The target was an ATPase from a Bacteroidota bacterium, possibly one domain of it, and the binder was a nanobody of 125 residues. All the structures, contacts and effects on binding described here are computed: reasonable guesses from a structure prediction model, presumably, rather than measurements.

Target sequence: MKAKAKRIIITGPESTGKSTLSKQLANYYQTIYLPEYARTYIENLNRHYNYNDLVKIAKMQIKLEKEFYEKANIFLFIDTGLIITKIWFQEVYNKYPAWLDEAIGDSLPEFYLMCNFDLPWKNDHVRENGSNERRKYLMNRYIQEIESYKVKYYNISGQGKKRLQKAIKYIDNHRKLIIND

Starting nanobody: DVQLVESGGGSVQAGGSLRLSCAASGKTLSLIAMGWFRQAPGKEREGVAAGRLISGTTYYADSVKGRFTVSLDNAENTVYLQMNSLKPEDTALYYCAASPLSFGSGLSERFYGYWGQGTQVTVSS

The two are predicted to dock like this:
Amino acid sequence: MKAKAKRIIITGPESTGKSTLSKQLANYYQTIYLPEYARTYIENLNRHYNYNDLVKIAKMQIKLEKEFYEKANIFLFIDTGLIITKIWFQEVYNKYPAWLDEAIGDSLPEFYLMCNFDLPWKNDHVRENGSNERRKYLMNRYIQEIESYKVKYYNISGQGKKRLQKAIKYIDNHRKLIIND
Amino acid sequence: DVQLVESGGGSVQAGGSLRLSCAASGKTLSLIAMGWFRQAPGKEREGVAAGRLISGTTYYADSVKGRFTVSLDNAENTVYLQMNSLKPEDTALYYCAASPLSFGSGLSERFYGYWGQGTQVTVSS
């Protein structure tokens, strides 16, 4: 009898390597990852999206998460997850379907891995100030939503192998805590 | 709840230059991509140049590479299009576009939720 897989959601702003990390983790733990469905949907439109497109995206994401969850071994890695879709509804339309809160609550991960932009080790005075405020805004939106569901998150910084190694460390340490409970 | 206002359009002879600007106002901190699209009479609207506001990554249509430069001023919430070596084929209505989420290459209009009214660029022989 196979133990149920555990969900780990990789989230964060665009251009932070979420998809690459999700694929790398699935390979390392010999399981699968769910790619971001929204990207596939939007890339195949012949028009710009509307509210109903986000509804369709959310419903398909829920369906795919259930299907992949049944196939996963030990872990299911999820690129992006439903929290981003909820934030997308809020930022563009100032509203979202009430059932989305229930869907998120019914499929909470063990924890989130929050991919972030590389933090400068040098003087921040040489970086573009508007970009820094924009990063803070987006990160706060993600954190607020995650914390509203009372789920832990771990910040993943760095590039390449270092980032993967940090993610593996958090996952393995979490497994030890569950086992030694 | 973002407004986009383009400016800088006009008429110029072939070989000339123009600089378009687009100022965003409203809920601008959620924006992560801005760009320029154009539509010539009787043609489909096409992506010209775009940029990601956080990473600074830029994208250009092949037809404008080396001639056009997109740049971003995050402090002013403004995107610019510097158009050099203009050709009659560049004649079009130029639209500014913006998105709170970024997907793919950034030159497809399907990724953009906010649009300006457009500014006319006319390039004569």

The nanobody was modelled against a largely helical face of the target, with all three of its binding loops (CDRs) in contact. In CDR1, binder K27 formed a salt bridge with target E91, while binder L29 packed against target E133 and Y137. In CDR2, binder R52 paired with target E14, and binder I54 lay against target F117, R134 and R135. In CDR3, binder F103 met target R39, I42 and W88, while R110 and F111 covered target I42 and E43. This design was the first baseline; an edit was carried forward only when its mutant replaced the baseline.

## Mutant 1: L31I and I54G

With L31I in CDR1 and I54G in CDR2, predicted affinity decreased greatly, so the baseline stayed. Binder I54 had packed on target F117, R134 and R135, and glycine has no side chain to replace that surface. L31 had offered only a backbone H-bond to target R134. The model found no reliable placement for the mutant, and the pair left each edit's share unknown.

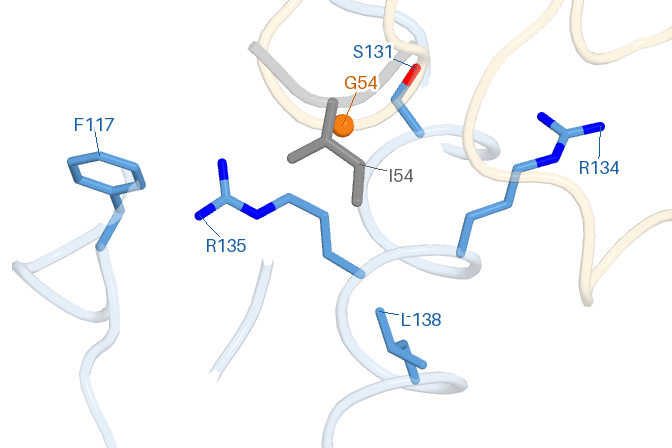
Close-up of I54G, with the old side chain gray, the new one orange, and target residues F117, S131, R134, R135 and L138 blue. Only one of the repeated predictions is pictured each time, with dashes for its possible hydrogen bonds; the text goes by what most predictions agree on, which may be fewer bonds.

## Mutant 2: K27R

Swapping K27 for arginine in CDR1 left predicted affinity essentially unchanged, and the baseline was kept. Both side chains held a salt bridge with target E91. Arginine gave up the packing on E91 but added H-bonds to target N94 and the backbone of target Q90. Keeping the positive charge probably explains why so little changed.

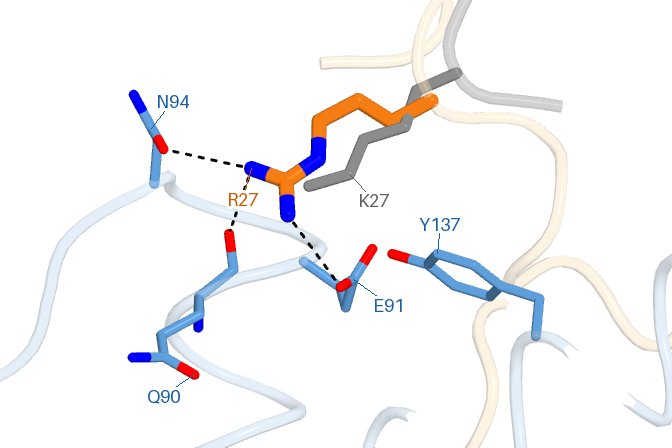
Close-up of K27R with target residues Q90, E91, N94 and Y137.

## Mutant 3: K27N and F111L

K27N in CDR1 was joined by F111L in CDR3, and predicted affinity fell sharply; neither edit was kept. Asparagine is uncharged, so it could not renew the salt bridge to target E91. Leucine lacks the aromatic ring that F111 had set against target I42 and E43. Either loss may have mattered, but no dependable pose emerged to separate them.

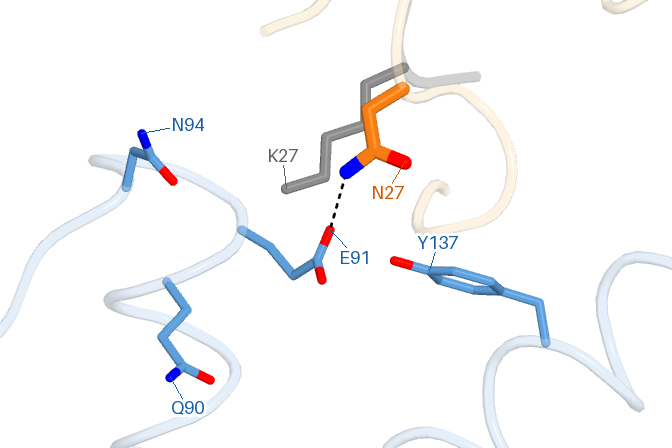
Close-up of K27N with target residues Q90, E91, N94 and Y137.

## Mutant 4: I54S and Y112I

For I54S in CDR2 with Y112I in CDR3, the model again predicted a large decrease in affinity, and the baseline stood. Serine is smaller and more polar than isoleucine, so it was poorly suited to replace the packing on target F117, R134 and R135. Binder Y112 had made only slight contact with target H48, but its part in the result could not be isolated.

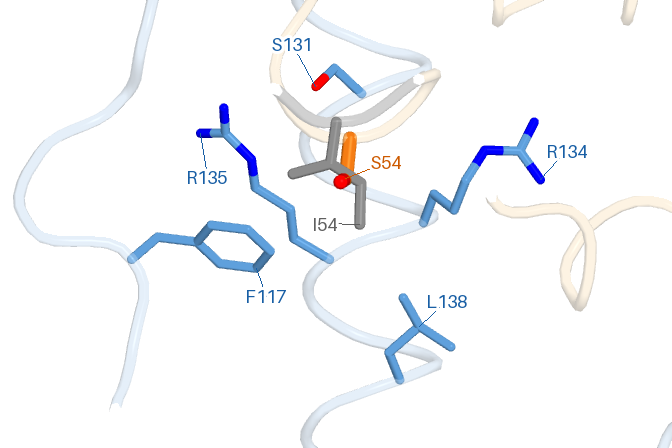
Close-up of I54S with target residues F117, S131, R134, R135 and L138.

## Mutant 5: I32L

I32L, a single edit in CDR1, greatly decreased predicted affinity and was dropped. The two side chains are equally greasy and similar in size, and I32 had only grazed target E14 and L138. The contacts do not explain so large a drop.

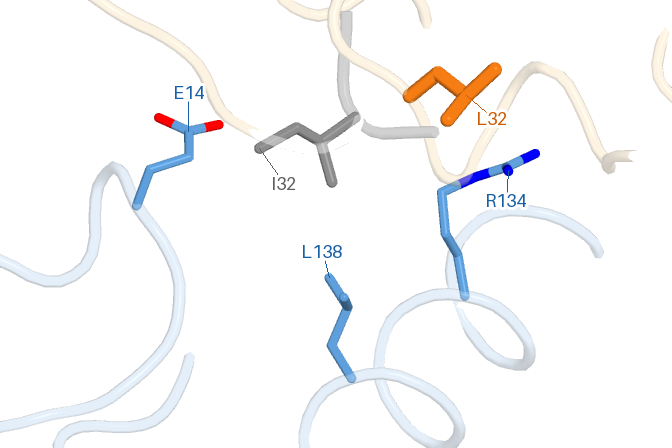
Close-up of I32L, with the variant laid onto the earlier design's pose, and target residues E14, R134 and L138.

## Mutant 6: I54G

I54G, now alone, brought a large decrease in predicted affinity, and the baseline did not move. This edit was therefore enough by itself to produce a drop like that of the first mutant, though the effect of L31I remained unknown. The likely reason was the lost side chain, which had packed on target F117, R134 and R135.

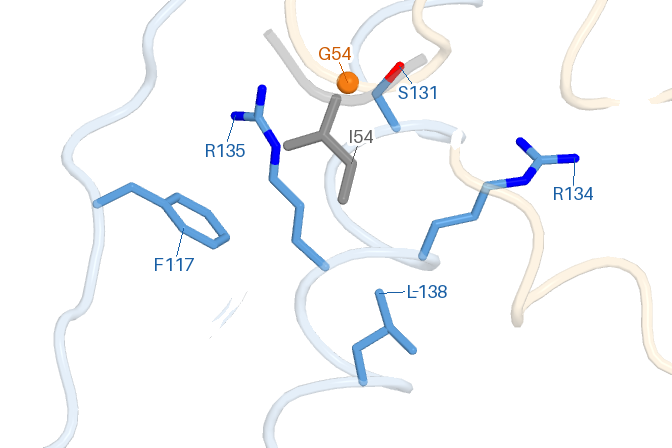
Close-up of I54G, made alone, with target residues F117, S131, R134, R135 and L138.

## Mutant 7: I54D

Aspartate at position 54 gave about the same predicted affinity as isoleucine, so the baseline remained. D54 still packed on target F117, but no longer on R134 or R135; its backbone H-bond moved from target S131 to R135. A negative charge near two arginines may have offset the lost packing, although the model showed no salt bridge there. Elsewhere, binder G104 gained a backbone H-bond to target E14.

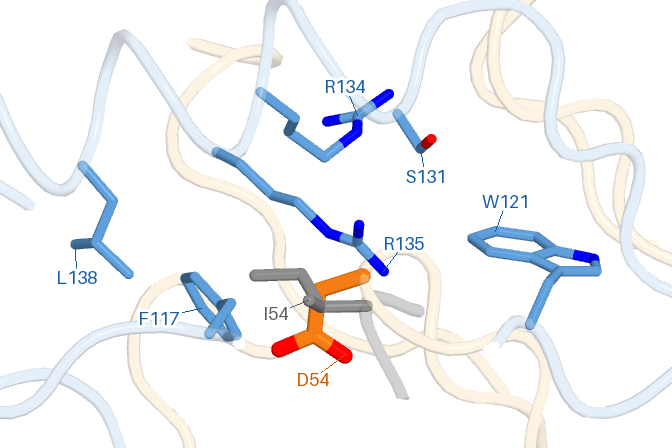
Close-up of I54D with target residues F117, W121, S131, R134, R135 and L138.

## Mutant 8: T28P and F111L

The mutant combining T28P in CDR1 with F111L in CDR3 suffered a large decrease in predicted affinity, and the baseline held. T28 had made a backbone H-bond to target R134, and proline has no backbone N–H to offer. F111L again removed an aromatic ring near target I42 and E43. Which edit did the damage could not be told.

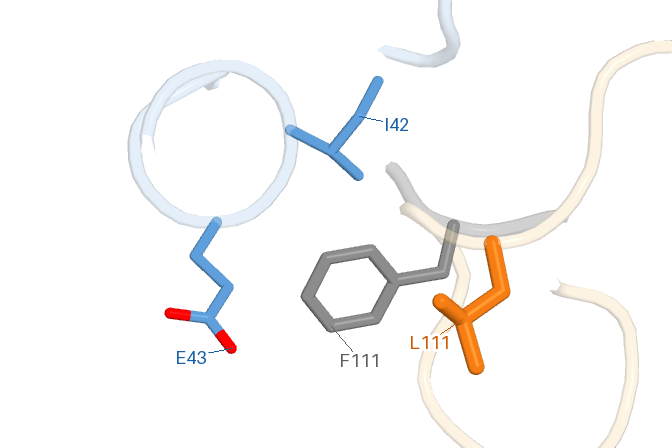
Close-up of F111L with target residues I42 and E43.

## Mutant 9: L29F and S30N

L29F and S30N, neighbors in CDR1, decreased predicted affinity plainly, though less drastically than several earlier edits, and were not kept. L29 had packed on target E133 and Y137, and S30 had made an H-bond to target E91. Both replacements are larger, which may have disturbed a close fit, but without a trustworthy pose this stayed a guess.

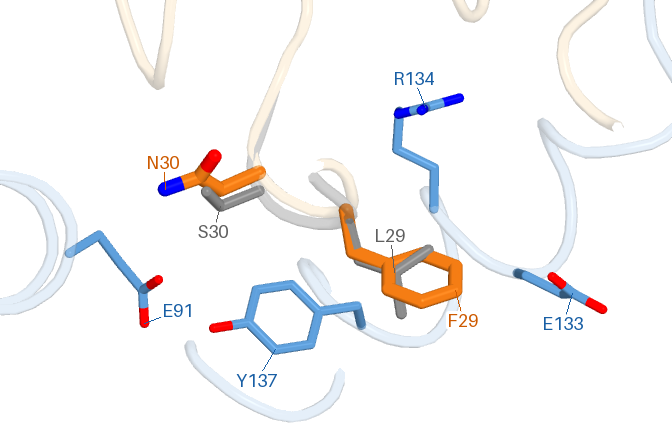
Close-up of L29F and S30N with target residues E91, E133, R134 and Y137.

## Mutant 10: S102P

Changing S102 to proline in CDR3 increased predicted affinity, and this mutant became the new baseline. S102 had only brushed target E14, whereas P102 packed on target I84 and W88. A less polar side chain probably suited that greasy patch better. Neighboring L101 also gained packing on target E91 and L138.

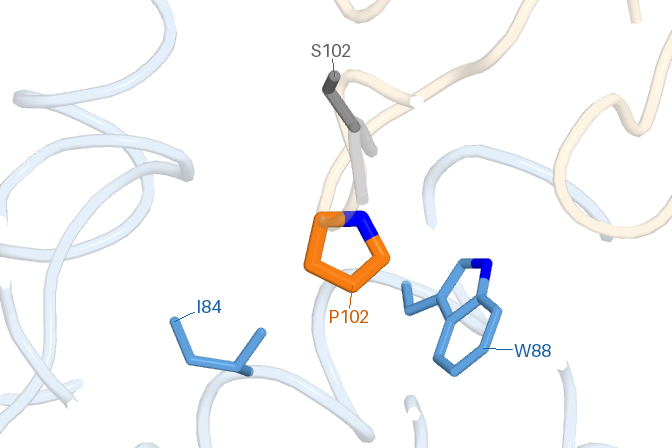
Close-up of S102P, with the old binder laid onto the new pose, and target residues I84 and W88.

## Mutant 11: L101M

L101M, next door in CDR3, increased predicted affinity again, and P102 and M101 went forward together. Methionine kept the packing on target I87, E91 and L138 and reached Y142, while contact with W88 lapsed. Its long, flexible, nonpolar side chain plausibly suited this mostly greasy surface.

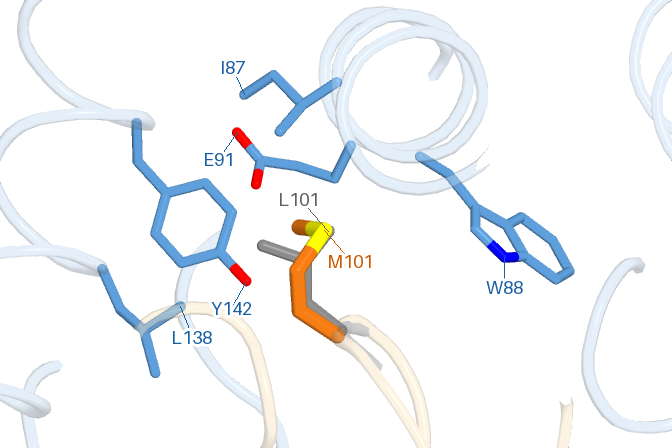
Close-up of L101M with target residues I87, W88, E91, L138 and Y142.

## Mutant 12: F111L and Y112F

With F111L and Y112F side by side in CDR3, predicted affinity decreased, and the baseline was unchanged. L111 lost the packing on target I42 and E43, keeping only a faint touch on H48. F112 touched H48 just as lightly as Y112 had. The lost aromatic packing at 111 was the likelier cause, though the edits were not tested separately.

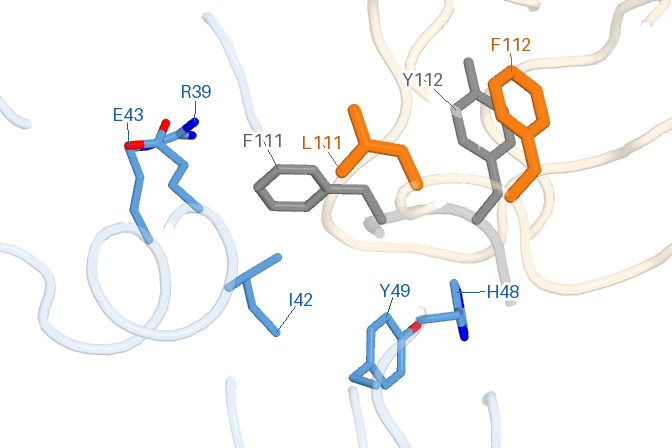
Close-up of F111L and Y112F with target residues R39, I42, E43, H48 and Y49.

## Mutant 13: I54S and P102T

Pairing I54S in CDR2 with P102T in CDR3 greatly decreased predicted affinity, so both were rejected. S54 kept target F117 but lost R134 and R135; T102 lost I84 and W88, returning to a light touch on E14. Binder M101 also lost its packing on target I87, E91 and L138. Less nonpolar contact at both sites probably contributed.

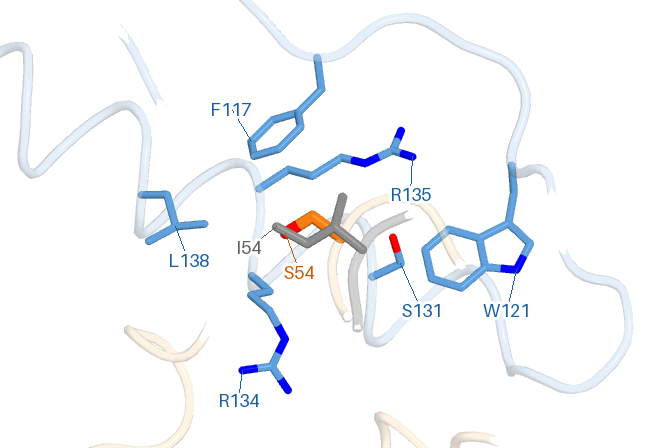
Close-up of I54S with target residues F117, W121, S131, R134, R135 and L138.

## Mutant 14: I54L and R110K

I54L in CDR2 and R110K in CDR3 together increased predicted affinity and formed the next baseline. L54 kept its packing on target F117, R134 and R135 and added L138. K110 preserved the positive charge near target E43, along with H-bonds to the backbone of E43 and L45. The extra greasy contact at 54 may have helped, but the gain belonged to the pair.

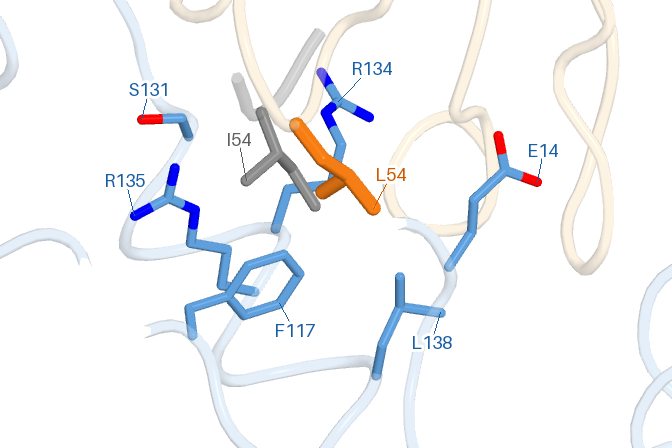
Close-up of I54L with target residues E14, F117, S131, R134, R135 and L138.

## Mutant 15: S55T and S105G

S55T in CDR2 and S105G in CDR3 increased predicted affinity once more, and both were kept. T55 formed a backbone-to-backbone H-bond with target K122, while position 105 had no steady target contact before or after. Nearby, binder T58 gained an H-bond to target N123, and T69 and S71 packed on H125. These contacts fit the gain without showing which edit caused it.

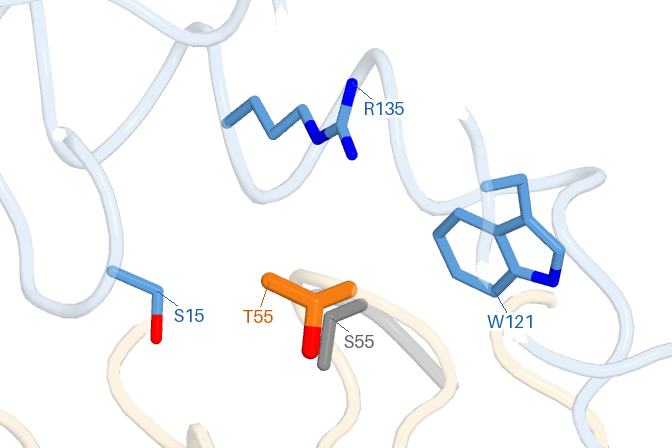
Close-up of S55T with target residues S15, W121 and R135.

## The final design and its lessons

The last mutant was the best overall, with a large predicted increase in affinity over the starting design. It carried I54L, S55T, L101M, S102P, S105G and R110K.

Final nanobody: DVQLVESGGGSVQAGGSLRLSCAASGKTLSLIAMGWFRQAPGKEREGVAAGRLLTGTTYYADSVKGRFTVSLDNAENTVYLQMNSLKPEDTALYYCAASPMPFGGGLSEKFYGYWGQGTQVTVSS

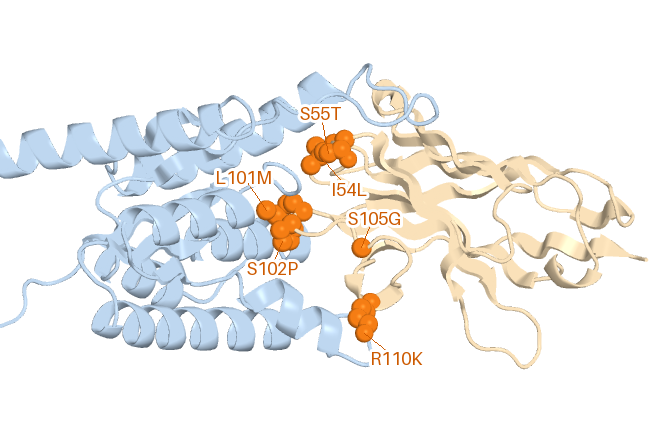
The whole final complex, with the target pale blue, the binder pale orange, and the side chains that differ from the start shown as orange spheres.

The predictions favored a binder that matched greasy patches with nonpolar side chains and acidic ones with positive charge. At position 54, beside target F117, R134 and R135, leucine did well alongside R110K, and isoleucine and aspartate were about equal. Glycine failed alone, and serine failed in both pairs that contained it. At 101 and 102, methionine and proline suited the surface around target I87, W88 and L138.

Near target E91, a positive charge at position 27 was favored: lysine and arginine performed alike, while asparagine was tried only in a failing pair. Lysine at 110 could replace arginine near target E43. Phenylalanine at 111 looked worth keeping, since all three pairs with leucine there did worse, though leucine was never tested alone. Position 32 called for caution, because even the mild change to leucine was predicted to be costly, for reasons the contacts did not reveal.